Side-chain swaps in a minibinder against Pars_1985

The target was the UPF0201 protein Pars_1985, from Thermoprotei.

Target sequence: MKVEVVVEVRHTENKQKVIHALENIFTPKKIEEKRSDVGTVLIASCEGHECLEKLRSAIWRQGIQDAARSVIARGIVAEDTVVFSVNKQAAYAGVVSFVTEPNESPLGPITFTVKTSNTRQFLDWIAPRTYRGRVYYQAPPPD

Starting binder sequence: SEAKRKDIARIEKMIEQTKRKIKMYENSDDLEPFDYEDEYDEVPYEELTEEEREERRRRKKEKFIEKLKQNVKFFFIAIILIQ

The predicted pose of the binder on its target:
Amino acid sequence: MKVEVVVEVRHTENKQKVIHALENIFTPKKIEEKRSDVGTVLIASCEGHECLEKLRSAIWRQGIQDAARSVIARGIVAEDTVVFSVNKQAAYAGVVSFVTEPNESPLGPITFTVKTSNTRQFLDWIAPRTYRGRVYYQAPPPD
Amino acid sequence: SEAKRKDIARIEKMIEQTKRKIKMYENSDDLEPFDYEDEYDEVPYEELTEEEREERRRRKKEKFIEKLKQNVKFFFIAIILIQ
């Protein structure tokens, strides 16, 4: 599993606060910076499912597995690739809130690109289906 | 700074627009196509009774409204963090 996370730091924002938002929900191995027309783009990367344990734990703690599953499933863009976004301000507060429209995160979202050998197993691992708020099957991470 | 004031003004407009959208959904019996699905259905839509279909639509609407209210809270956090 290879994970790339992209988040914008607008010129009106504090970079350290944006890094805090990112680190609340992701464990980066490396963070690269690129200039953009509106400020700086942080490109964080990591390998292995451990990178996403903070995200998964937040999804489960918040009881939003079904909502996460819906958004993440729609983000399967190839057999090996999943793309989805979360609200940056929510992440700063330690809360996962999935973004389906650009205007939901006014200073840009945090966007995840996950490369994995099995996108269905990834989905079942991170956001299993629930029934009456309970998870009845816990899939292993895909790779 | 002027850049910060512009960002805050834009976010305040988004708050106002979202609040209007919340009122529209709360006060309307009209159905909206919701792209937000917060649970996977074990029973296909075609196999549900009309009452079960209506209940599913009502729950999705309530959860969508809840999401809109949560987004308003995050917009306020964005303004605070800019300042």

Every structure and outcome here was predicted by computer, and none was tested at the bench.

Design 1. The first swap put tyrosine in place of Ala78, which sat in the binder's second helix against target Gln89. The binder bearing it was predicted to underperform its parent (the best design so far, here the starting one). No reliable pose emerged, perhaps because the ring needed more room than a methyl group. Alanine stayed.

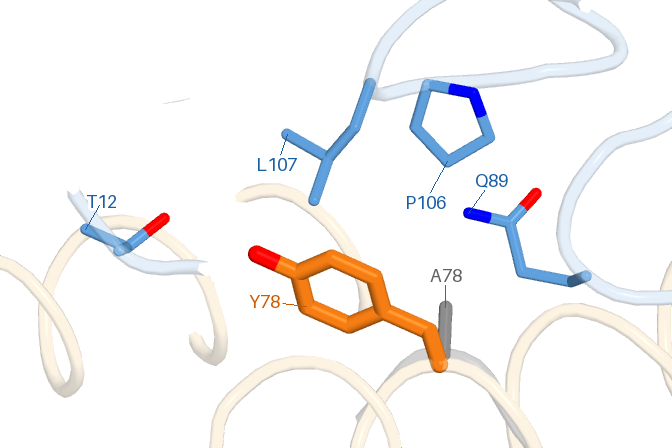
Tyrosine in place of Ala78 near target Thr12, Gln89, Pro106 and Leu107, with the old side chain gray, the new one orange and target residues blue. In every panel, a dashed line is a polar contact in that particular model; the text goes by what most predictions agree on, which may be fewer bonds.

Design 2. Glutamine went in place of Pro33, a binder loop residue with no lasting hold on the target. Predicted binding improved, and this became the parent. Gln33 made no lasting contact either, but the interface shifted: binder Glu39 gained a hydrogen bond to target Ser70 and binder Ile80 met target Tyr92, while binder Lys67 lost its bond to the backbone of target Phe98. Removing proline's constraint may have let the loop settle differently.

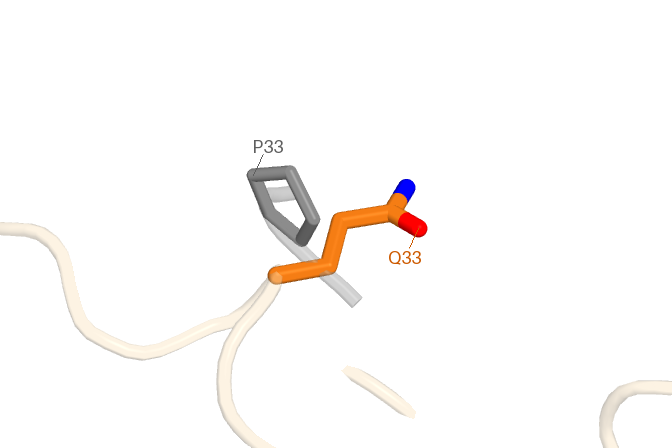
Glutamine in place of Pro33, with the old binder overlaid on the new pose and no target residue near enough to draw.

Design 3. This design put glutamate in place of Asp7, leucine in place of Lys67 and valine in place of Phe74. Asp7, in the first helix, had bonded to target Arg10 and Thr12. In the second helix, Lys67 had paired with target Glu104, and Phe74 had lain against target Asn87, Gln89, Ala90 and Ser97. Together the swaps were predicted to destabilize the complex greatly, and they were dropped. Without a trustworthy pose, no single swap could be blamed.

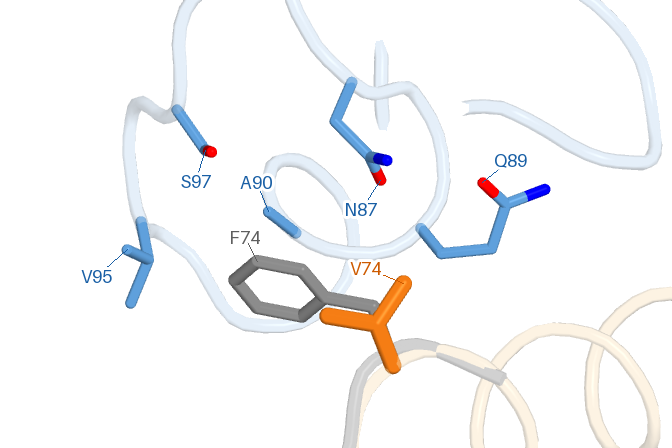
Valine in place of Phe74, with target Asn87, Gln89, Ala90, Val95 and Ser97.

Design 4. Methionine went in place of Asp7, which had formed a salt bridge with target Arg10 and a hydrogen bond with target Thr12. This binder was predicted to underperform the parent, which was kept. Met7 rested on target Leu107 but made neither polar bond, suggesting that greasy contact could not substitute for the carboxylate.

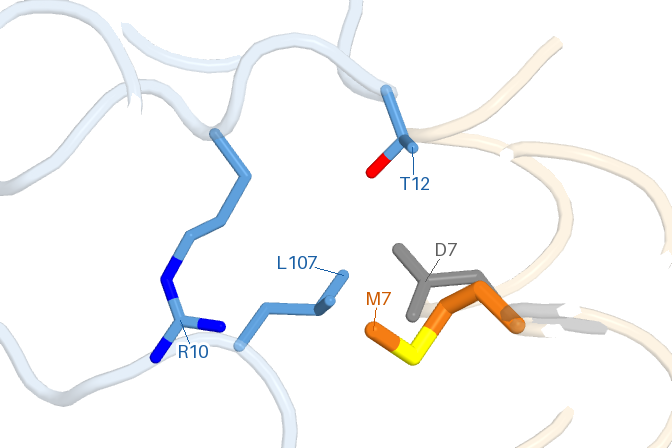
Methionine in place of Asp7, with target Arg10, Thr12 and Leu107.

Design 5. Glutamate alone went in place of Asp7, the partner of target Arg10 and Thr12. Predicted binding strengthened, making this the new parent. Glu7 kept both polar bonds and added packing against target Arg10 and Leu107, probably thanks to its extra methylene. Design 3's setback therefore likely came from position 67, position 74 or both.

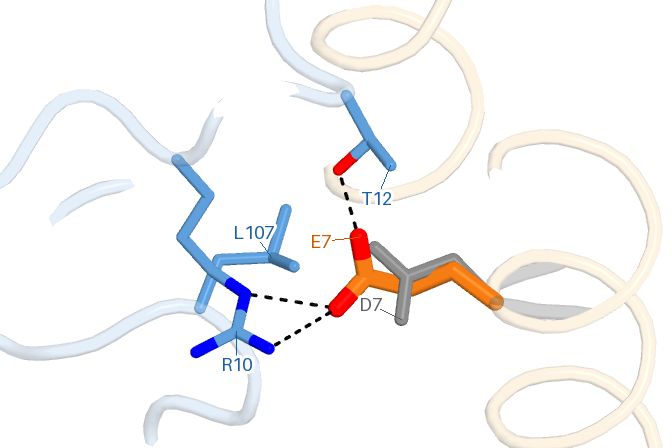
Glutamate in place of Asp7, with target Arg10, Thr12 and Leu107.

Design 6. The binder received methionine in place of Arg10, isoleucine in place of Phe75 and histidine in place of Ala78. Its Arg10 had hydrogen-bonded to the backbone of target Pro106, despite lying near the target's own positively charged Arg10. Phe75 had rested on Pro106, and Ala78 on target Gln89 and Leu107. The modelled complex was strongly destabilized, and the set was discarded. No dependable pose remained to separate the causes.

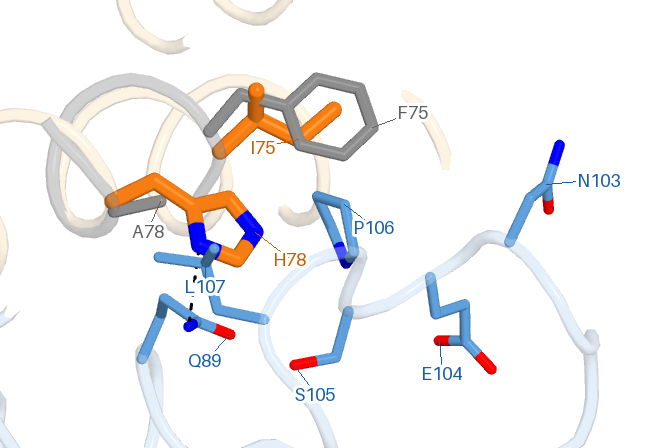
Histidine in place of Ala78 and isoleucine in place of Phe75, with target Gln89 and Asn103 through Leu107.

Design 7. Proline went in place of Ala78, which lay against target Gln89 and Leu107. The binder bearing it was predicted to fall far below the parent and was set aside. Pro78 touched the same residues, but binder Phe74 lost contact with target Gln89. Proline cannot donate a backbone hydrogen bond, so it may have distorted the helix.

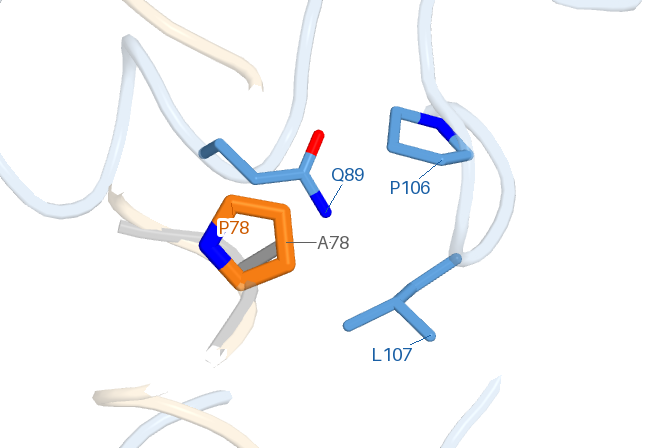
Proline in place of Ala78, with target Gln89, Pro106 and Leu107.

Design 8. Arginine went in place of Glu2, at the start of the binder's first helix and without a steady target partner. Predicted binding was essentially unchanged, and the parent stood. Arg2 found no partner either, which probably explained why reversing the charge mattered so little.

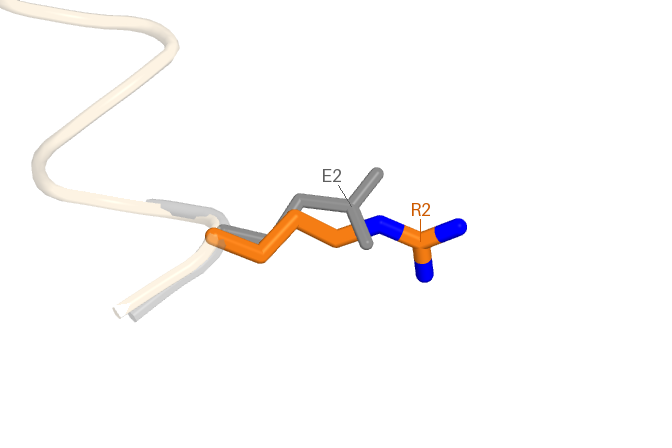
Arginine in place of Glu2, with no target residue near enough to draw.

Design 9. Aspartate went in place of Ala78, the neighbor of target Gln89 and Leu107. The swap was predicted to destabilize the complex severely and was not kept. Asp78 hydrogen-bonded to Gln89 but also pressed against target Pro106 and Leu107. That bond probably could not repay the cost of confining a charge beside nonpolar side chains.

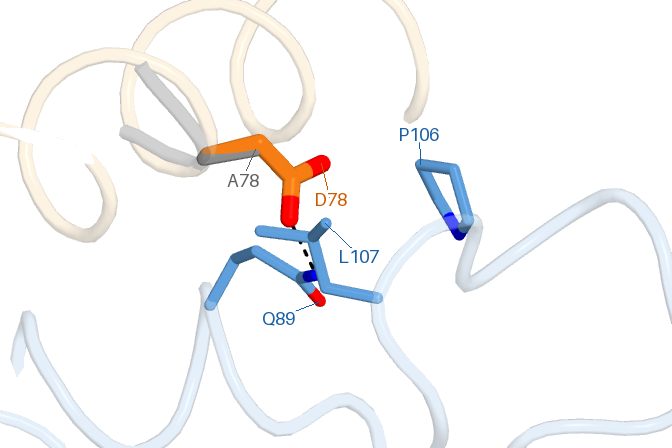
Aspartate in place of Ala78, with target Gln89, Pro106 and Leu107.

Design 10. Asparagine went in place of Phe74, whose ring had covered target Asn87, Gln89, Ala90 and Ser97. This binder was predicted to perform about like the parent, which was retained. Asn74 packed only on Gln89 and Ala90, so an aromatic ring appeared dispensable here.

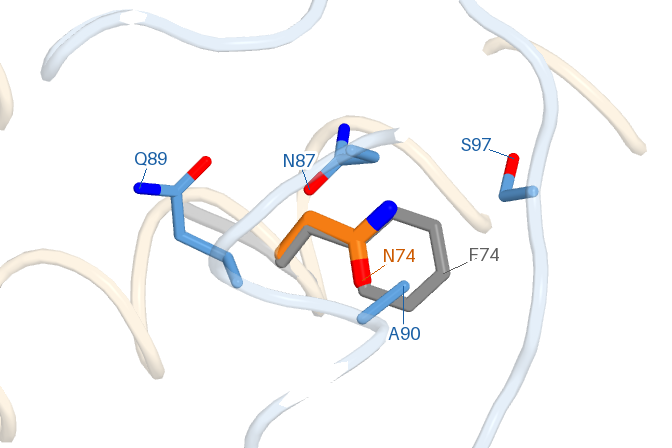
Asparagine in place of Phe74, with target Asn87, Gln89, Ala90 and Ser97.

Design 11. Methionine went in place of Ala78, again beside target Gln89 and Leu107. Predicted binding weakened sharply, so alanine remained. Met78 reached target Pro106 as well, but binder Glu7 lost its salt bridge, binder Arg10 its bond to Pro106, and binder Ile11 its contact with Leu107. The added bulk may have nudged the first helix away. Like the earlier swaps here, this suggested a site with little spare room.

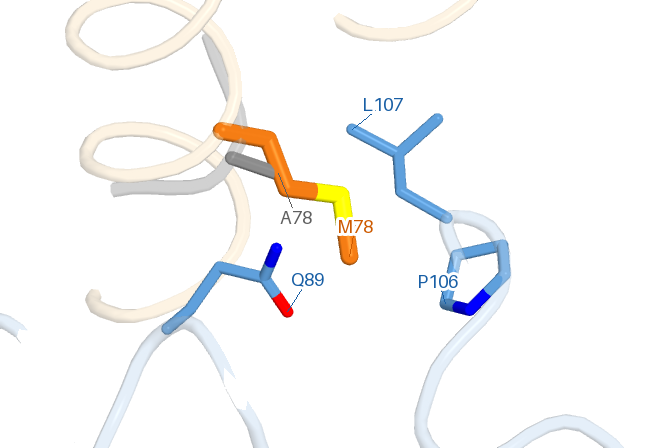
Methionine in place of Ala78, with target Gln89, Pro106 and Leu107.

Design 12. Glutamate went in place of Tyr40, a binder loop residue resting on target Asp66 and Ala67. The swap left the complex's predicted stability about the same and was not adopted. Glu40 kept that packing and hydrogen-bonded to the backbone of Ala67, while binder Glu39 lost its salt bridge to target Arg74. Gain and loss may have cancelled.

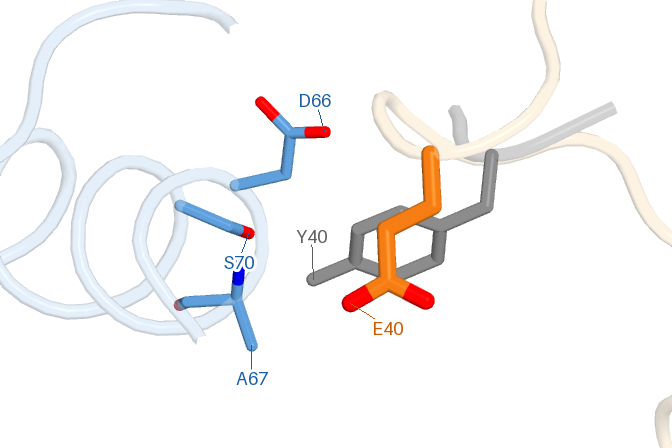
Glutamate in place of Tyr40, with target Asp66, Ala67 and Ser70.

Design 13. This design put serine in place of Glu39, arginine in place of Tyr40 and glutamine in place of Ile77. On the target, Glu39 had bonded to Ser70 and Arg74, Tyr40 had touched Asp66 and Ala67, and Ile77, in the second helix, had packed on Gln89 and Tyr92. The binder was predicted to underperform the parent and was dropped. Ser39 made a backbone hydrogen bond with target Arg129, Arg40 kept only Asp66, and Gln77 just grazed Gln89. The lost salt bridge or thinner packing could have contributed, but no swap was isolated.

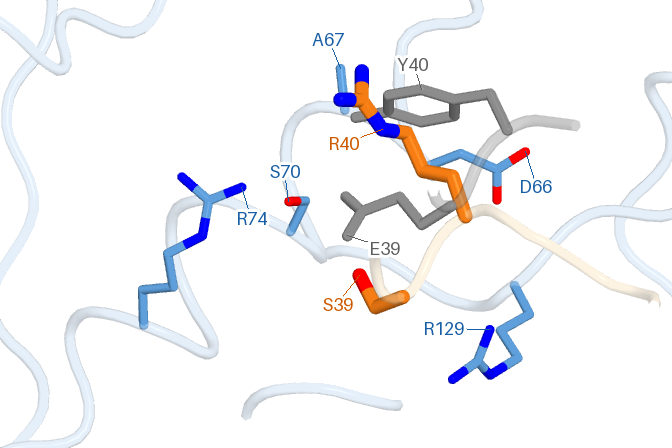
Arginine in place of Tyr40 and serine in place of Glu39, with target Asp66, Ala67, Ser70, Arg74 and Arg129.

Design 14. Serine went in place of Phe74, which had spanned target Asn87, Gln89, Ala90 and Ser97. Predicted binding fell far below that of the parent, which stayed. Ser74 hydrogen-bonded to Asn87 but gave up the packing, and binder Glu39 lost its salt bridge. Serine was perhaps too short to cover the surface that asparagine still reached.

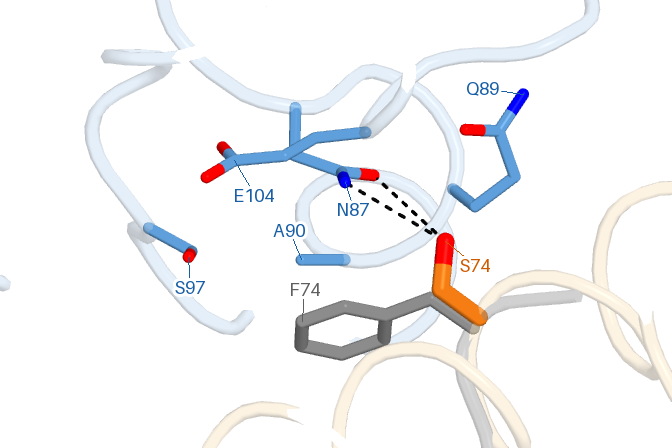
Serine in place of Phe74, with target Asn87, Gln89, Ala90, Ser97 and Glu104.

Design 15. The swaps were tyrosine in place of Glu7, tyrosine in place of Phe74 and histidine in place of Phe75. Glu7 had engaged target Arg10, Thr12 and Leu107, Phe74 the patch around target Ala90, and Phe75 target Pro106. The combination was predicted to destabilize the complex greatly and was discarded. No reliable pose emerged. Losing the acid at position 7 was a plausible cause, though not a demonstrated one.

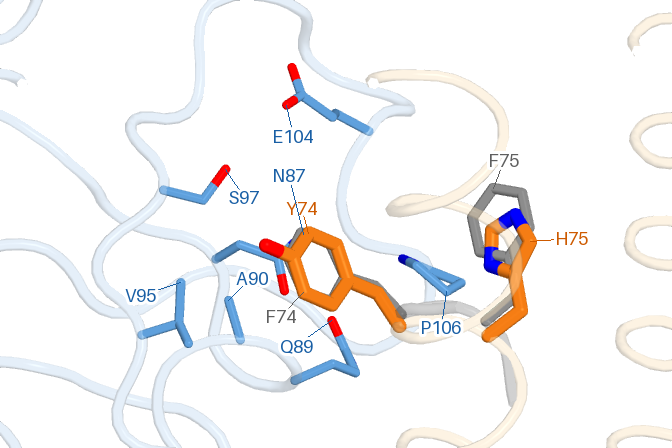
Tyrosine in place of Phe74 and histidine in place of Phe75, with target residues including Asn87, Gln89, Ala90, Ser97 and Pro106.

Design 16. Asparagine went in place of Glu7, which had bonded to target Arg10 and Thr12 and touched target Leu107. The binder bearing it was predicted to do far worse than the parent, so glutamate stayed. Its pose could not be settled. Since similarly sized aspartate had supported a pose, the missing negative charge was the likely reason.

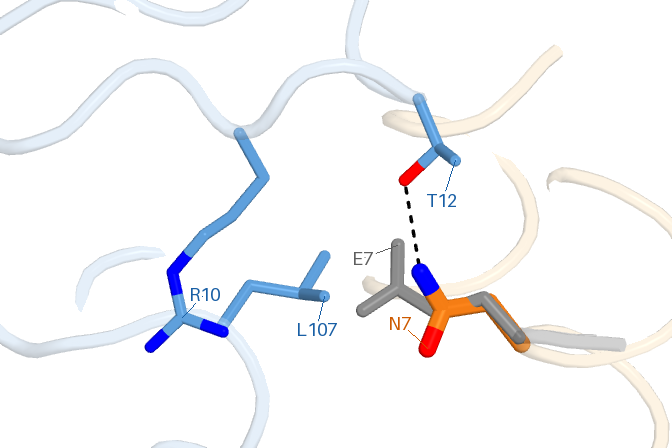
Asparagine in place of Glu7, with target Arg10, Thr12 and Leu107.

Design 17. This design put glutamate in place of Gln17, histidine in place of Phe64 and arginine in place of Lys67. Gln17, in the first helix, and Phe64, in the second, had no stable target contacts, while Lys67 had formed a salt bridge with target Glu104. Predicted binding improved, and all the swaps passed into the new parent. Glu17 and His64 also lacked stable contacts, but Arg67 kept the bridge and added hydrogen bonds to target Thr100 and the backbone of target Phe98. Binder Met14 also met target Asn103. Arginine's broad guanidinium group could explain the gain, but that swap was never tried alone.

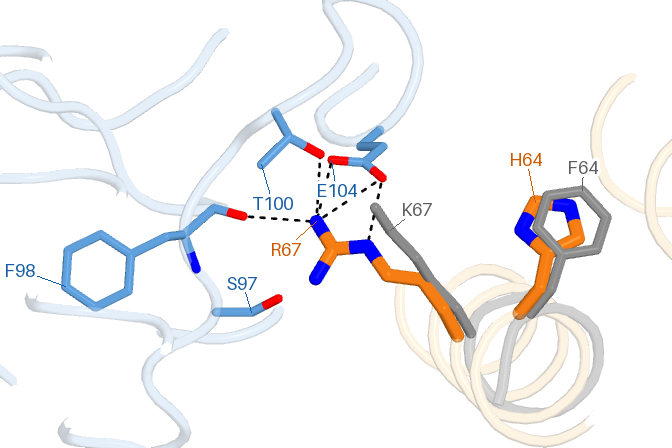
Arginine in place of Lys67 and histidine in place of Phe64, with target Ser97, Phe98, Thr100 and Glu104.

Design 18. The binder received lysine in place of Arg10, valine in place of Glu39 and proline in place of Asn71. Its Arg10 had bonded to the backbone of target Pro106, Glu39 had held target Ser70 and Arg74, and Asn71 had only brushed target Glu104. The modelled complex was heavily destabilized, and the parent was kept. None of the new residues held a steady contact, and binder Glu7, Ile11 and Met14 lost packing. The missing polar bonds or a proline within the second helix could each have contributed.

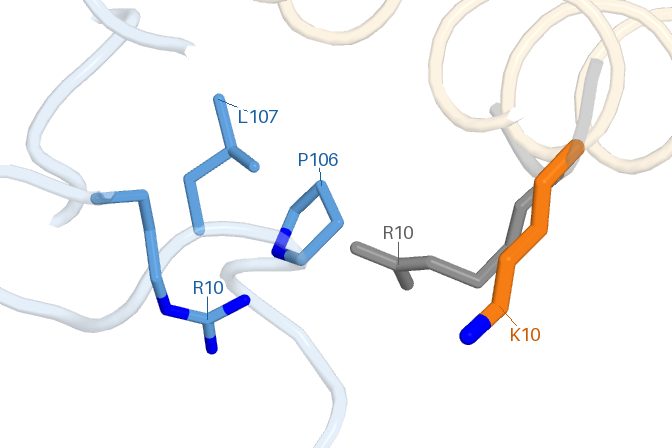
Lysine in place of binder Arg10, with target Arg10, Pro106 and Leu107.

Design 19. Tyrosine alone went in place of Phe74, which in this parent touched target Asn87, Ala90 and Ser97. The binder was predicted to perform much like the parent and did not replace it. Tyr74 kept those contacts and added target Gln89, while binder Tyr40 slipped off target Asp66. The hydroxyl seemed tolerated, hinting that design 15 had suffered from its other swaps.

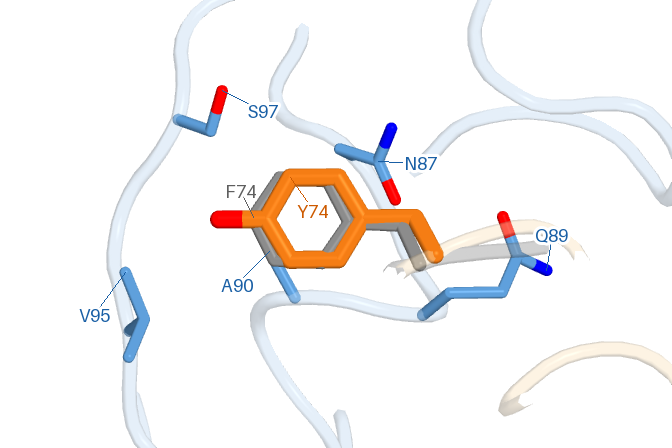
Tyrosine in place of Phe74, with target Asn87, Gln89, Ala90, Val95 and Ser97.

Design 17 was the best overall, with a confidently modelled interface and predicted binding far better than at the start. It carried Glu7, Glu17, Gln33, His64 and Arg67.

Final binder sequence: SEAKRKEIARIEKMIEETKRKIKMYENSDDLEQFDYEDEYDEVPYEELTEEEREERRRRKKEKHIERLKQNVKFFFIAIILIQ

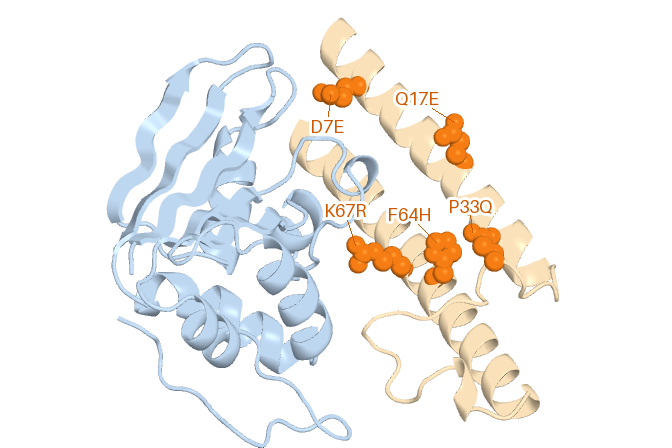
The whole final complex, with the target pale blue, the binder pale orange and side chains that differ from the start as orange spheres.

For this target, the predictions favored an acid at binder position 7, preferably glutamate, to bond with target Arg10 and Thr12 and reach Leu107. They favored alanine at binder position 78, against target Gln89 and Leu107, and a side chain at 74 large enough to pack on target Ala90, with phenylalanine, tyrosine and asparagine all serving. Glutamine was preferred to proline at binder position 33, away from the interface. Arginine at binder position 67 suited target Phe98, Thr100 and Glu104, though its support came from a combined swap.

Other parts of the final interface were less well tested. Binder Arg10 bonded to the backbone of target Pro106, and binder Glu39 to target Ser70 and Arg74. Nonpolar binder residues Ile11, Met14, Phe75 and Ile82 lined the region around target Pro106 and Leu107, while Ile77, Ile80 and Leu81 gathered around target Tyr92. The predictions argued against neutral residues at binder position 7, serine at 74, and bulk, charge or proline at 78, even when the swap added contacts of its own.